# Nanobody variants against an alphaproteobacterial cAMP-binding domain

The starting design is a 118-residue nanobody that lies across helices and strands of its target, a cAMP-binding domain of CRP or of a cAMP-dependent protein kinase regulatory subunit from Alphaproteobacteria.

Target sequence: MAVPHNLALLLKANPFFAGLGDEAIEAIAVLCVSRHLDPGETLFLKGDPGDALYAVRRGQIRIATGSPSGKRLTLNLLGPGDVFGEVALLDGRPRTADAVAVEPTELYTVLRRDFFSLLERRPSVATRLIELLCERIRWMSSQIEERALLPLEARLAHRLVALSEDYGRDLHVSQEELAIFVGASRESVNRQLQNWRRRGWVELSRNCIRVLHPSHLYRSSDDSADTRDSV

Starting design: QLQLVESGGGLVQAGGSLRLSCTASGSTGYMLWFRQGPGKEREFVASIGKSGLGTNYADSVKGRFTISRDNAKNTLYLQMNSLKSEDTAVYYCAANNVVGLPGLKVHWGKGTRVTVSS

The predicted pose of the binder on its target:
Amino acid sequence: MAVPHNLALLLKANPFFAGLGDEAIEAIAVLCVSRHLDPGETLFLKGDPGDALYAVRRGQIRIATGSPSGKRLTLNLLGPGDVFGEVALLDGRPRTADAVAVEPTELYTVLRRDFFSLLERRPSVATRLIELLCERIRWMSSQIEERALLPLEARLAHRLVALSEDYGRDLHVSQEELAIFVGASRESVNRQLQNWRRRGWVELSRNCIRVLHPSHLYRSSDDSADTRDSV
Amino acid sequence: QLQLVESGGGLVQAGGSLRLSCTASGSTGYMLWFRQGPGKEREFVASIGKSGLGTNYADSVKGRFTISRDNAKNTLYLQMNSLKSEDTAVYYCAANNVVGLPGLKVHWGKGTRVTVSS
Repeated sequence: MAVPHNLALLLKANPFFAGLGDEAIEAIAVLCVSRHLDPGETLFLKGDPGDALYAVRRGQIRIATGSPSGKRLTLNLLGPGDVFGEVALLDGRPRTADAVAVEPTELYTVLRRDFFSLLERRPSVATRLIELLCERIRWMSSQIEERALLPLEARLAHRLVALSEDYGRDLHVSQEELAIFVGASRESVNRQLQNWRRRGWVELSRNCIRVLHPSHLYRSSDDSADTRDSV
Repeated sequence: QLQLVESGGGLVQAGGSLRLSCTASGSTGYMLWFRQGPGKEREFVASIGKSGLGTNYADSVKGRFTISRDNAKNTLYLQMNSLKSEDTAVYYCAANNVVGLPGLKVHWGKGTRVTVSS
């Protein structure tokens, strides 16, 4: 099977961008330039100017941020067909995380200036993009509600299951980093993880959490939510 | 990992109709149908937003295909009418997850085959 070699095919296959329509996608695609990264090469750091959108043609990009300990928390791993930098592209504000190639990587790059020039020529693209962003805001609101309404056990279980569905069952994150992510103390997170370790639901090793039985974590999250609702 | 399972493919005569379904293992954001015909590159068919608004269609299927979704069932549909031989393809479902990780990651189903006989 041939691998797509241009940005238009890549964007048409991304559900977020597919909603823009073929004419808009083709117009975006002609603006792109190619960029190559070697393994370990930094594309951008948190705080850098947000002046471009990237799409992964081949390879893999790690999106990460620093923790209070100075260690990096991997927020996402992006491979062929994935797109990133879309927020900074739209608002022009500094990058919110680091982006680093973990293997030889080819990217399509679209500059913010060129993208906004397109929006001025094609206002319907801007309207569609606003709709897509509203969908994302609704999703973000539900994440905030989840953190505010669930006990730690449920929040941690939900997060680990979600991460394992996106990254596989071997999560390369420290307990300190995970505590920051779920908004709890490291001690509380460690107590919960040790409980699940004793039950055989997870394995804990240096900077790695292996999720052995996601189904048990689902039930733990659901049980905590049910108890909260009944109170 | 978010799982997408397509169904409803099969053999149908030209001019006929078929309804495809795609059930997601969890809540999804934007969803689309994609297809790949014999000896052809994959091509976009239709997309739909979370609220059911914001539909978009490839020119080759406009007026003949209708995309819809039922969020209570985490299910995406494609109603295909007035089918033509060139609609013969493996049809794939794709989605962005709703989890707010940076980047726009794509999840794919394994596909369902549609064969349109002349």

Numbering is sequential along each chain and follows no antibody scheme. All structures are computed, and every effect on binding is a prediction drawn from them.

Binder Tyr30 rests against target Pro15, Phe16, Leu132 and Glu135, and binder Lys50 and Ser51 hydrogen-bond to that same helical glutamate. The binder's CDR3 loop reaches the strands, where its Leu104 pairs backbones with target Val83 and its Lys105 forms a salt bridge with target Asp82.

## 1. P102S

The predicted effect of P102S on affinity is detrimental. Binder Pro102 sits against target Ile63 and Leu75, with a backbone hydrogen bond to Asn76. Serine is more polar and flexible, which may be costly in this background, but the variant has no reliable pose to confirm it.

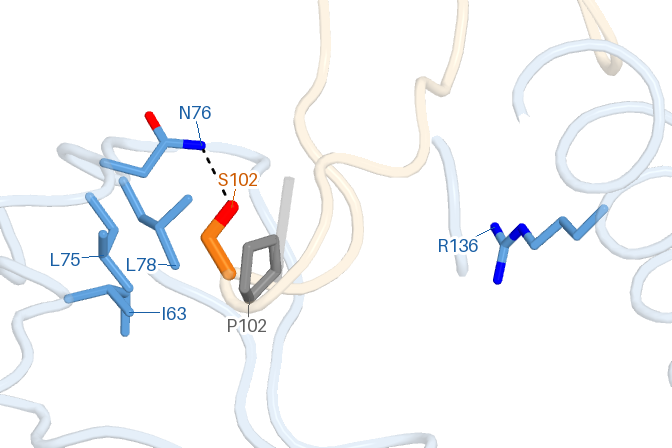
P102S near target Ile63, Leu75 and Asn76, with the old side chain gray, the new one orange and target residues blue. Only one of the repeated predictions is pictured each time, with dashes for its possible hydrogen bonds; the description keeps to bonds found in a majority of the models.

## 2. Y30T

If the binder undergoes Y30T, its complex is expected to form less readily. The tyrosine ring spans two helical segments of the target, touching Pro15 and Phe16 in one and Leu132 and Glu135 in the other. Threonine is probably too short to bridge them, although its placement is uncertain.

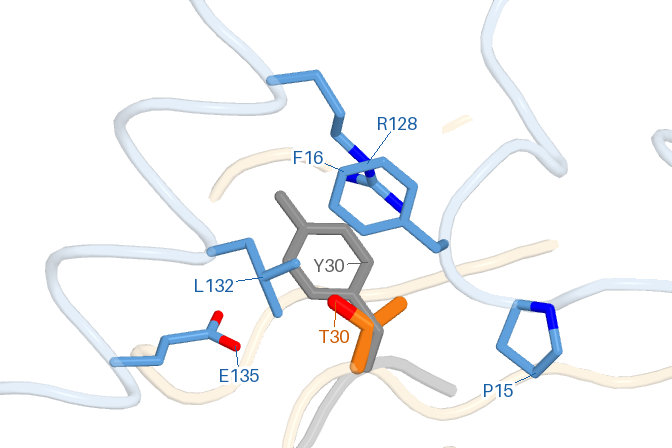
Y30T beside target Pro15, Phe16, Leu132 and Glu135.

## 3. L104Y

L104Y amounts to a large predicted setback. Binder Leu104 nestles among target Phe16, Phe17, Val83 and Glu86 while its backbone bonds to Asn14 and Val83. No dependable pose emerges for tyrosine, whose bulky ring and hydroxyl may not suit a site closely matched to leucine.

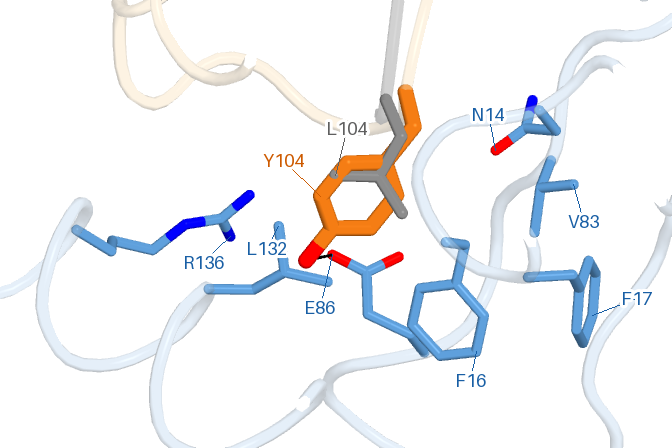
L104Y among target Phe16, Phe17, Val83 and Glu86.

## 4. G29I

The computed effect of G29I on affinity is beneficial, and this variant replaces the start as the best design so far. Binder Gly29 has no stable partner, whereas isoleucine lies against target Glu135, plausibly covering exposed helix surface.

Binder Lys50 also trades its backbone bond to Glu135 for a salt bridge. Binder Tyr30 and Gly103 gain hydrogen bonds to target Arg128 and Glu86, respectively, while binder Leu104 loses some packing.

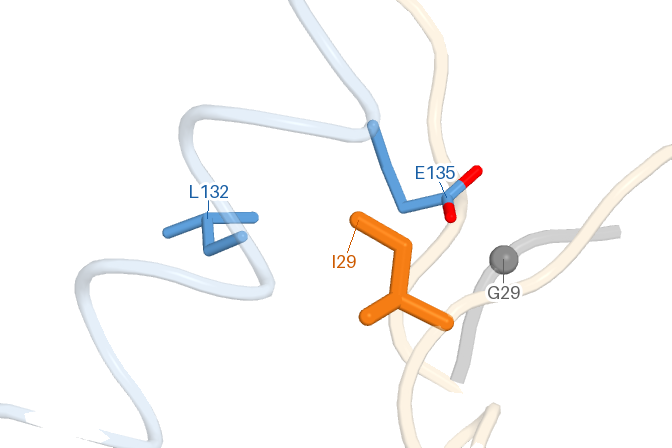
G29I next to target Leu132 and Glu135.

## 5. K50W

With K50W, the complex is predicted to form much more readily, and the edit is carried forward. Lysine's salt bridge to target Glu135 disappears, but tryptophan bonds to that residue through its backbone and spreads over target Arg138, Trp139 and Ser142.

Binder Ser27 and Ile29 now reach Trp139 too, and Ile29 adds target Arg136. Broad packing along this helix appears to be worth more than the charge pair.

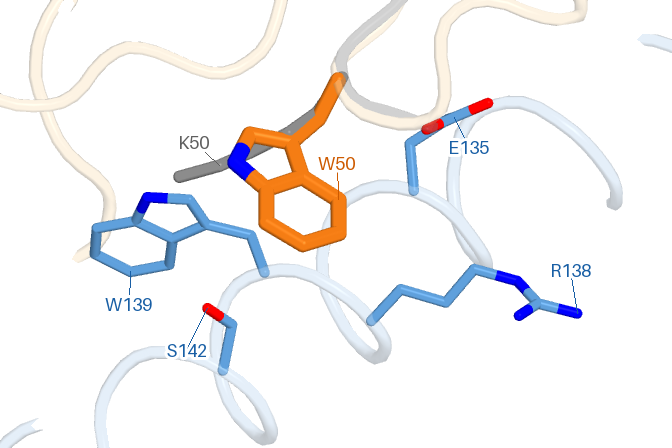
K50W with target Glu135, Arg138, Trp139 and Ser142, the old binder overlaid on the new pose.

## 6. I29F

I29F is a large setback in predicted binding. Phenylalanine keeps isoleucine's target partners, Glu135, Arg136 and Trp139, and adds Phe16 and Leu132. Binder Tyr30, however, loses its hydrogen bond to target Arg136. The two rings may crowd each other, though the contacts do not explain so large a drop.

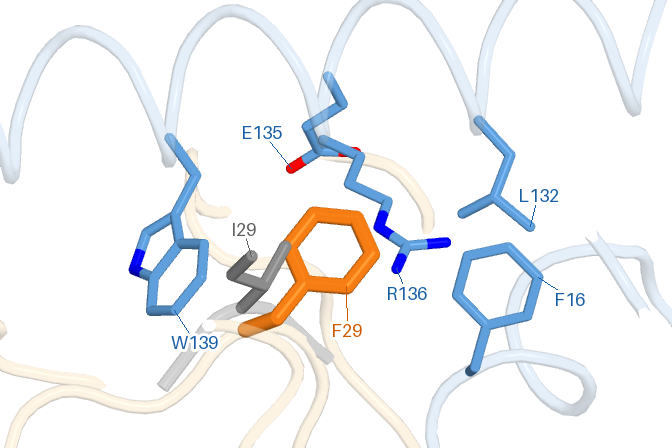
I29F among target Phe16, Leu132, Glu135, Arg136 and Trp139.

## 7. S27G

No effect on affinity is expected from S27G. Binder Ser27 touches and hydrogen-bonds to target Trp139, while glycine makes no lasting contact. The bond seems dispensable, perhaps because water can replace it. The best design so far keeps serine.

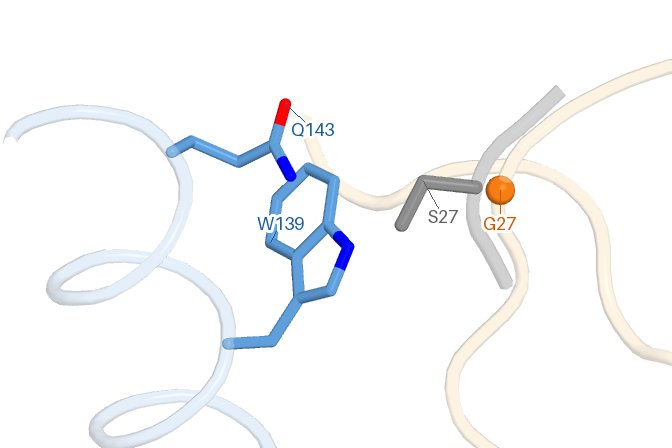
S27G near target Trp139 and Gln143.

## 8. P102Y and V106F

If the binder takes both P102Y and V106F, its complex is predicted to form less readily. Tyr102 retains proline's contacts and adds target Ala97. Phe106 keeps target Pro15 and the backbone bond to Asp82, but exchanges Asn14 for Phe16.

Meanwhile, binder Tyr30 loses its packing against target Pro15, Phe16 and Glu135. The added bulk may displace it, but this step cannot assign the loss to either edit.

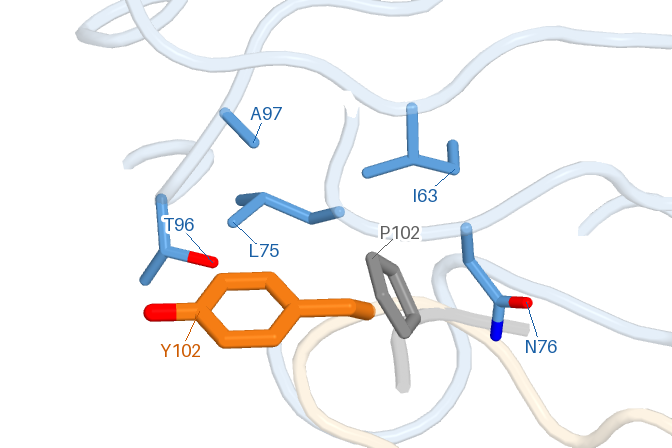
P102Y beside target Ile63, Leu75, Asn76 and Ala97.

## 9. W50Y

W50Y comes out as a neutral change in modelled binding. Tyrosine preserves the backbone bond to target Glu135, covers Arg138, Trp139 and Ser142, and adds a hydrogen bond to Ser142. Either aromatic ring apparently serves this patch, and tryptophan stays.

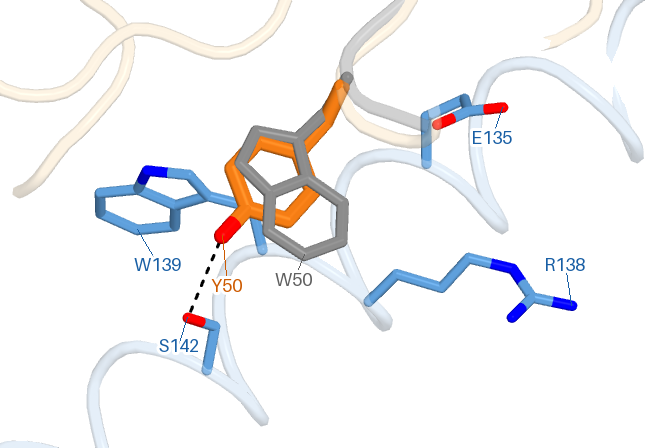
W50Y against target Glu135, Arg138, Trp139 and Ser142.

## 10. N96Y

The predicted effect of N96Y on affinity is strongly detrimental. Binder Asn96 touches target Pro15 and hydrogen-bonds to Asn14 and the Phe16 backbone. The variant cannot be placed with confidence, but tyrosine is probably too large to reproduce the compact amide's bonds.

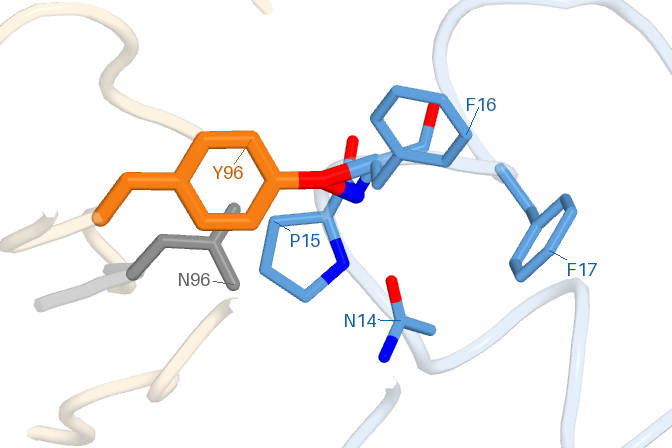
N96Y near target Asn14, Pro15, Phe16 and Phe17.

## 11. V106P

With V106P, the complex is expected to form far less readily. Binder Val106 rests on target Asn14 and Pro15 and bonds through its backbone to Asp82. Proline lacks an amide hydrogen and restricts the backbone, so it may break that bond or distort the loop. No trustworthy pose is available to check this.

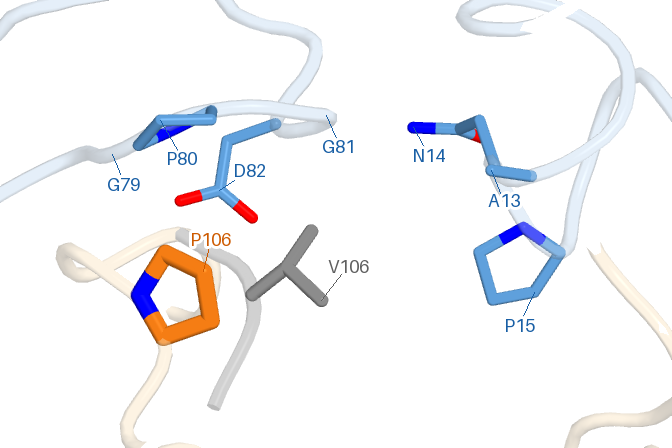
V106P beside target Asn14, Pro15 and Asp82.

## 12. Y30F and L104S

Together, Y30F and L104S are a large predicted setback. Binder Phe30 keeps the ring's packing but loses the hydrogen bonds to target Leu132 and Arg136. Of leucine's contacts, Ser104 retains only the backbone pairing with target Val83, and other CDR3 bonds to target Asn14 and Asn76 disappear. Vacating the leucine site is a plausible cause, although neither edit is tested alone.

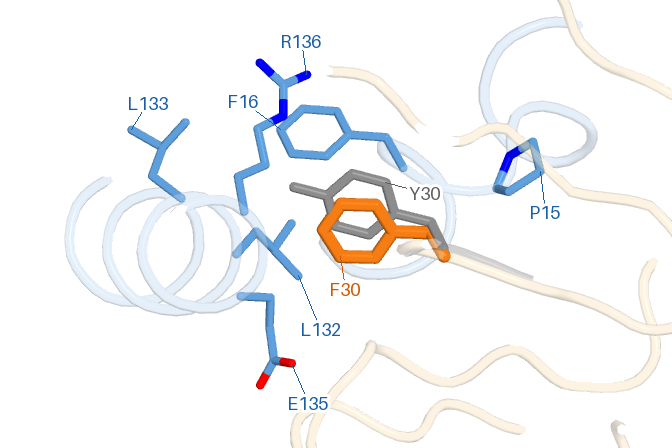
Y30F among target Pro15, Phe16, Leu132, Glu135 and Arg136.

## 13. L53G and P102S

The expected effect of L53G with P102S on affinity is beneficial, and both are carried forward. Binder Leu53 has no persistent contact, whereas Gly53 makes a backbone bond to target Glu135, perhaps allowed by glycine's flexibility. Binder Ser102 gives up target Ile63, keeps Leu75 and gains a further hydrogen bond to Asn76.

Elsewhere, binder Leu101 reaches target Val87, and binder Tyr30 loses contact with target Glu135 and Arg136. P102S alone is unfavorable in step 1, but the background differs, so neither edit can take sole credit.

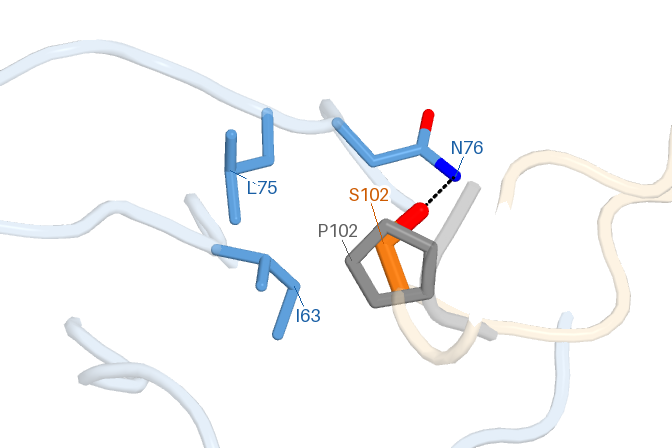
P102S next to target Ile63, Leu75 and Asn76.

## 14. G103F

If the binder undergoes G103F, its complex is predicted to form much less readily. Glycine only grazes target Asn76, Val83 and Phe84, while phenylalanine presses against Ile63, Leu78 and Phe84. However, binder Tyr30, Leu32 and Gly53 lose contacts with target Phe16, Ala13 and Glu135, respectively. The ring may fit only by shifting the whole nanobody.

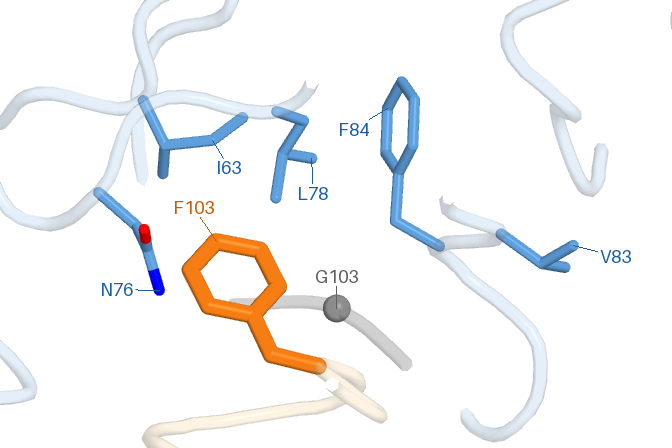
G103F among target Ile63, Asn76, Leu78, Val83 and Phe84.

## 15. L104I

L104I represents a large setback in computed binding. Isoleucine keeps the backbone pairing with target Val83 and touches Pro15 and Glu86, but loses the packing against Phe16, Phe17 and Val83 and the bond to Asn14. Since isoleucine matches leucine in size, shape appears decisive, consistent with the tyrosine and serine variants.

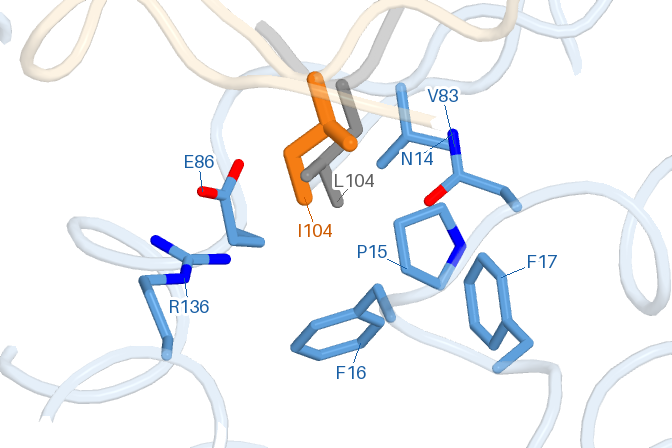
L104I near target Pro15, Phe16, Phe17, Val83 and Glu86.

## The best design and what the target favors

The best design overall comes from step 13. It carries G29I, K50W, L53G and P102S, has a confidently modelled interface, and ranks far above the start in predicted binding.

Final design: QLQLVESGGGLVQAGGSLRLSCTASGSTIYMLWFRQGPGKEREFVASIGWSGGGTNYADSVKGRFTISRDNAKNTLYLQMNSLKSEDTAVYYCAANNVVGLSGLKVHWGKGTRVTVSS

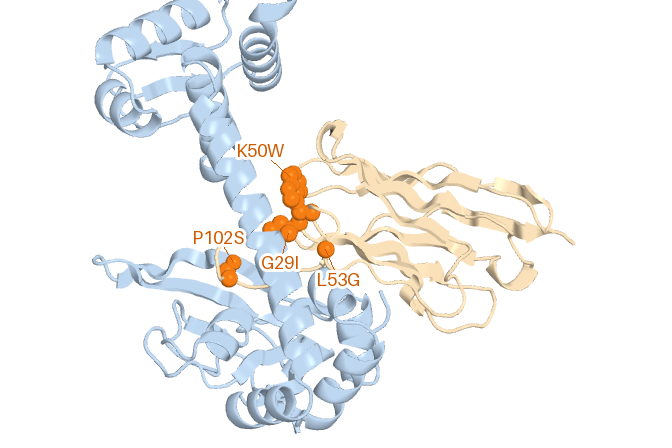
The whole final complex, with the target pale blue, the binder pale orange and side chains that differ from the start as orange spheres.

Along the target helix bearing Glu135 and Trp139, the predictions favor isoleucine at binder position 29 and tryptophan or tyrosine at 50, with Tyr30 bridging to target Pro15 and Phe16. Binder Gly53 and Ser102 are favored as a pair, while position 27 accepts serine or glycine.

In CDR3, they favor a small amide at 96, glycine at 103, leucine specifically at 104 and valine at 106, alongside the retained salt bridge from Lys105 to target Asp82. They disfavor threonine at 30, proline at 106, and aromatic rings at 29, 96, 103 or 104, or at 102 and 106 together, even where a ring adds local contacts.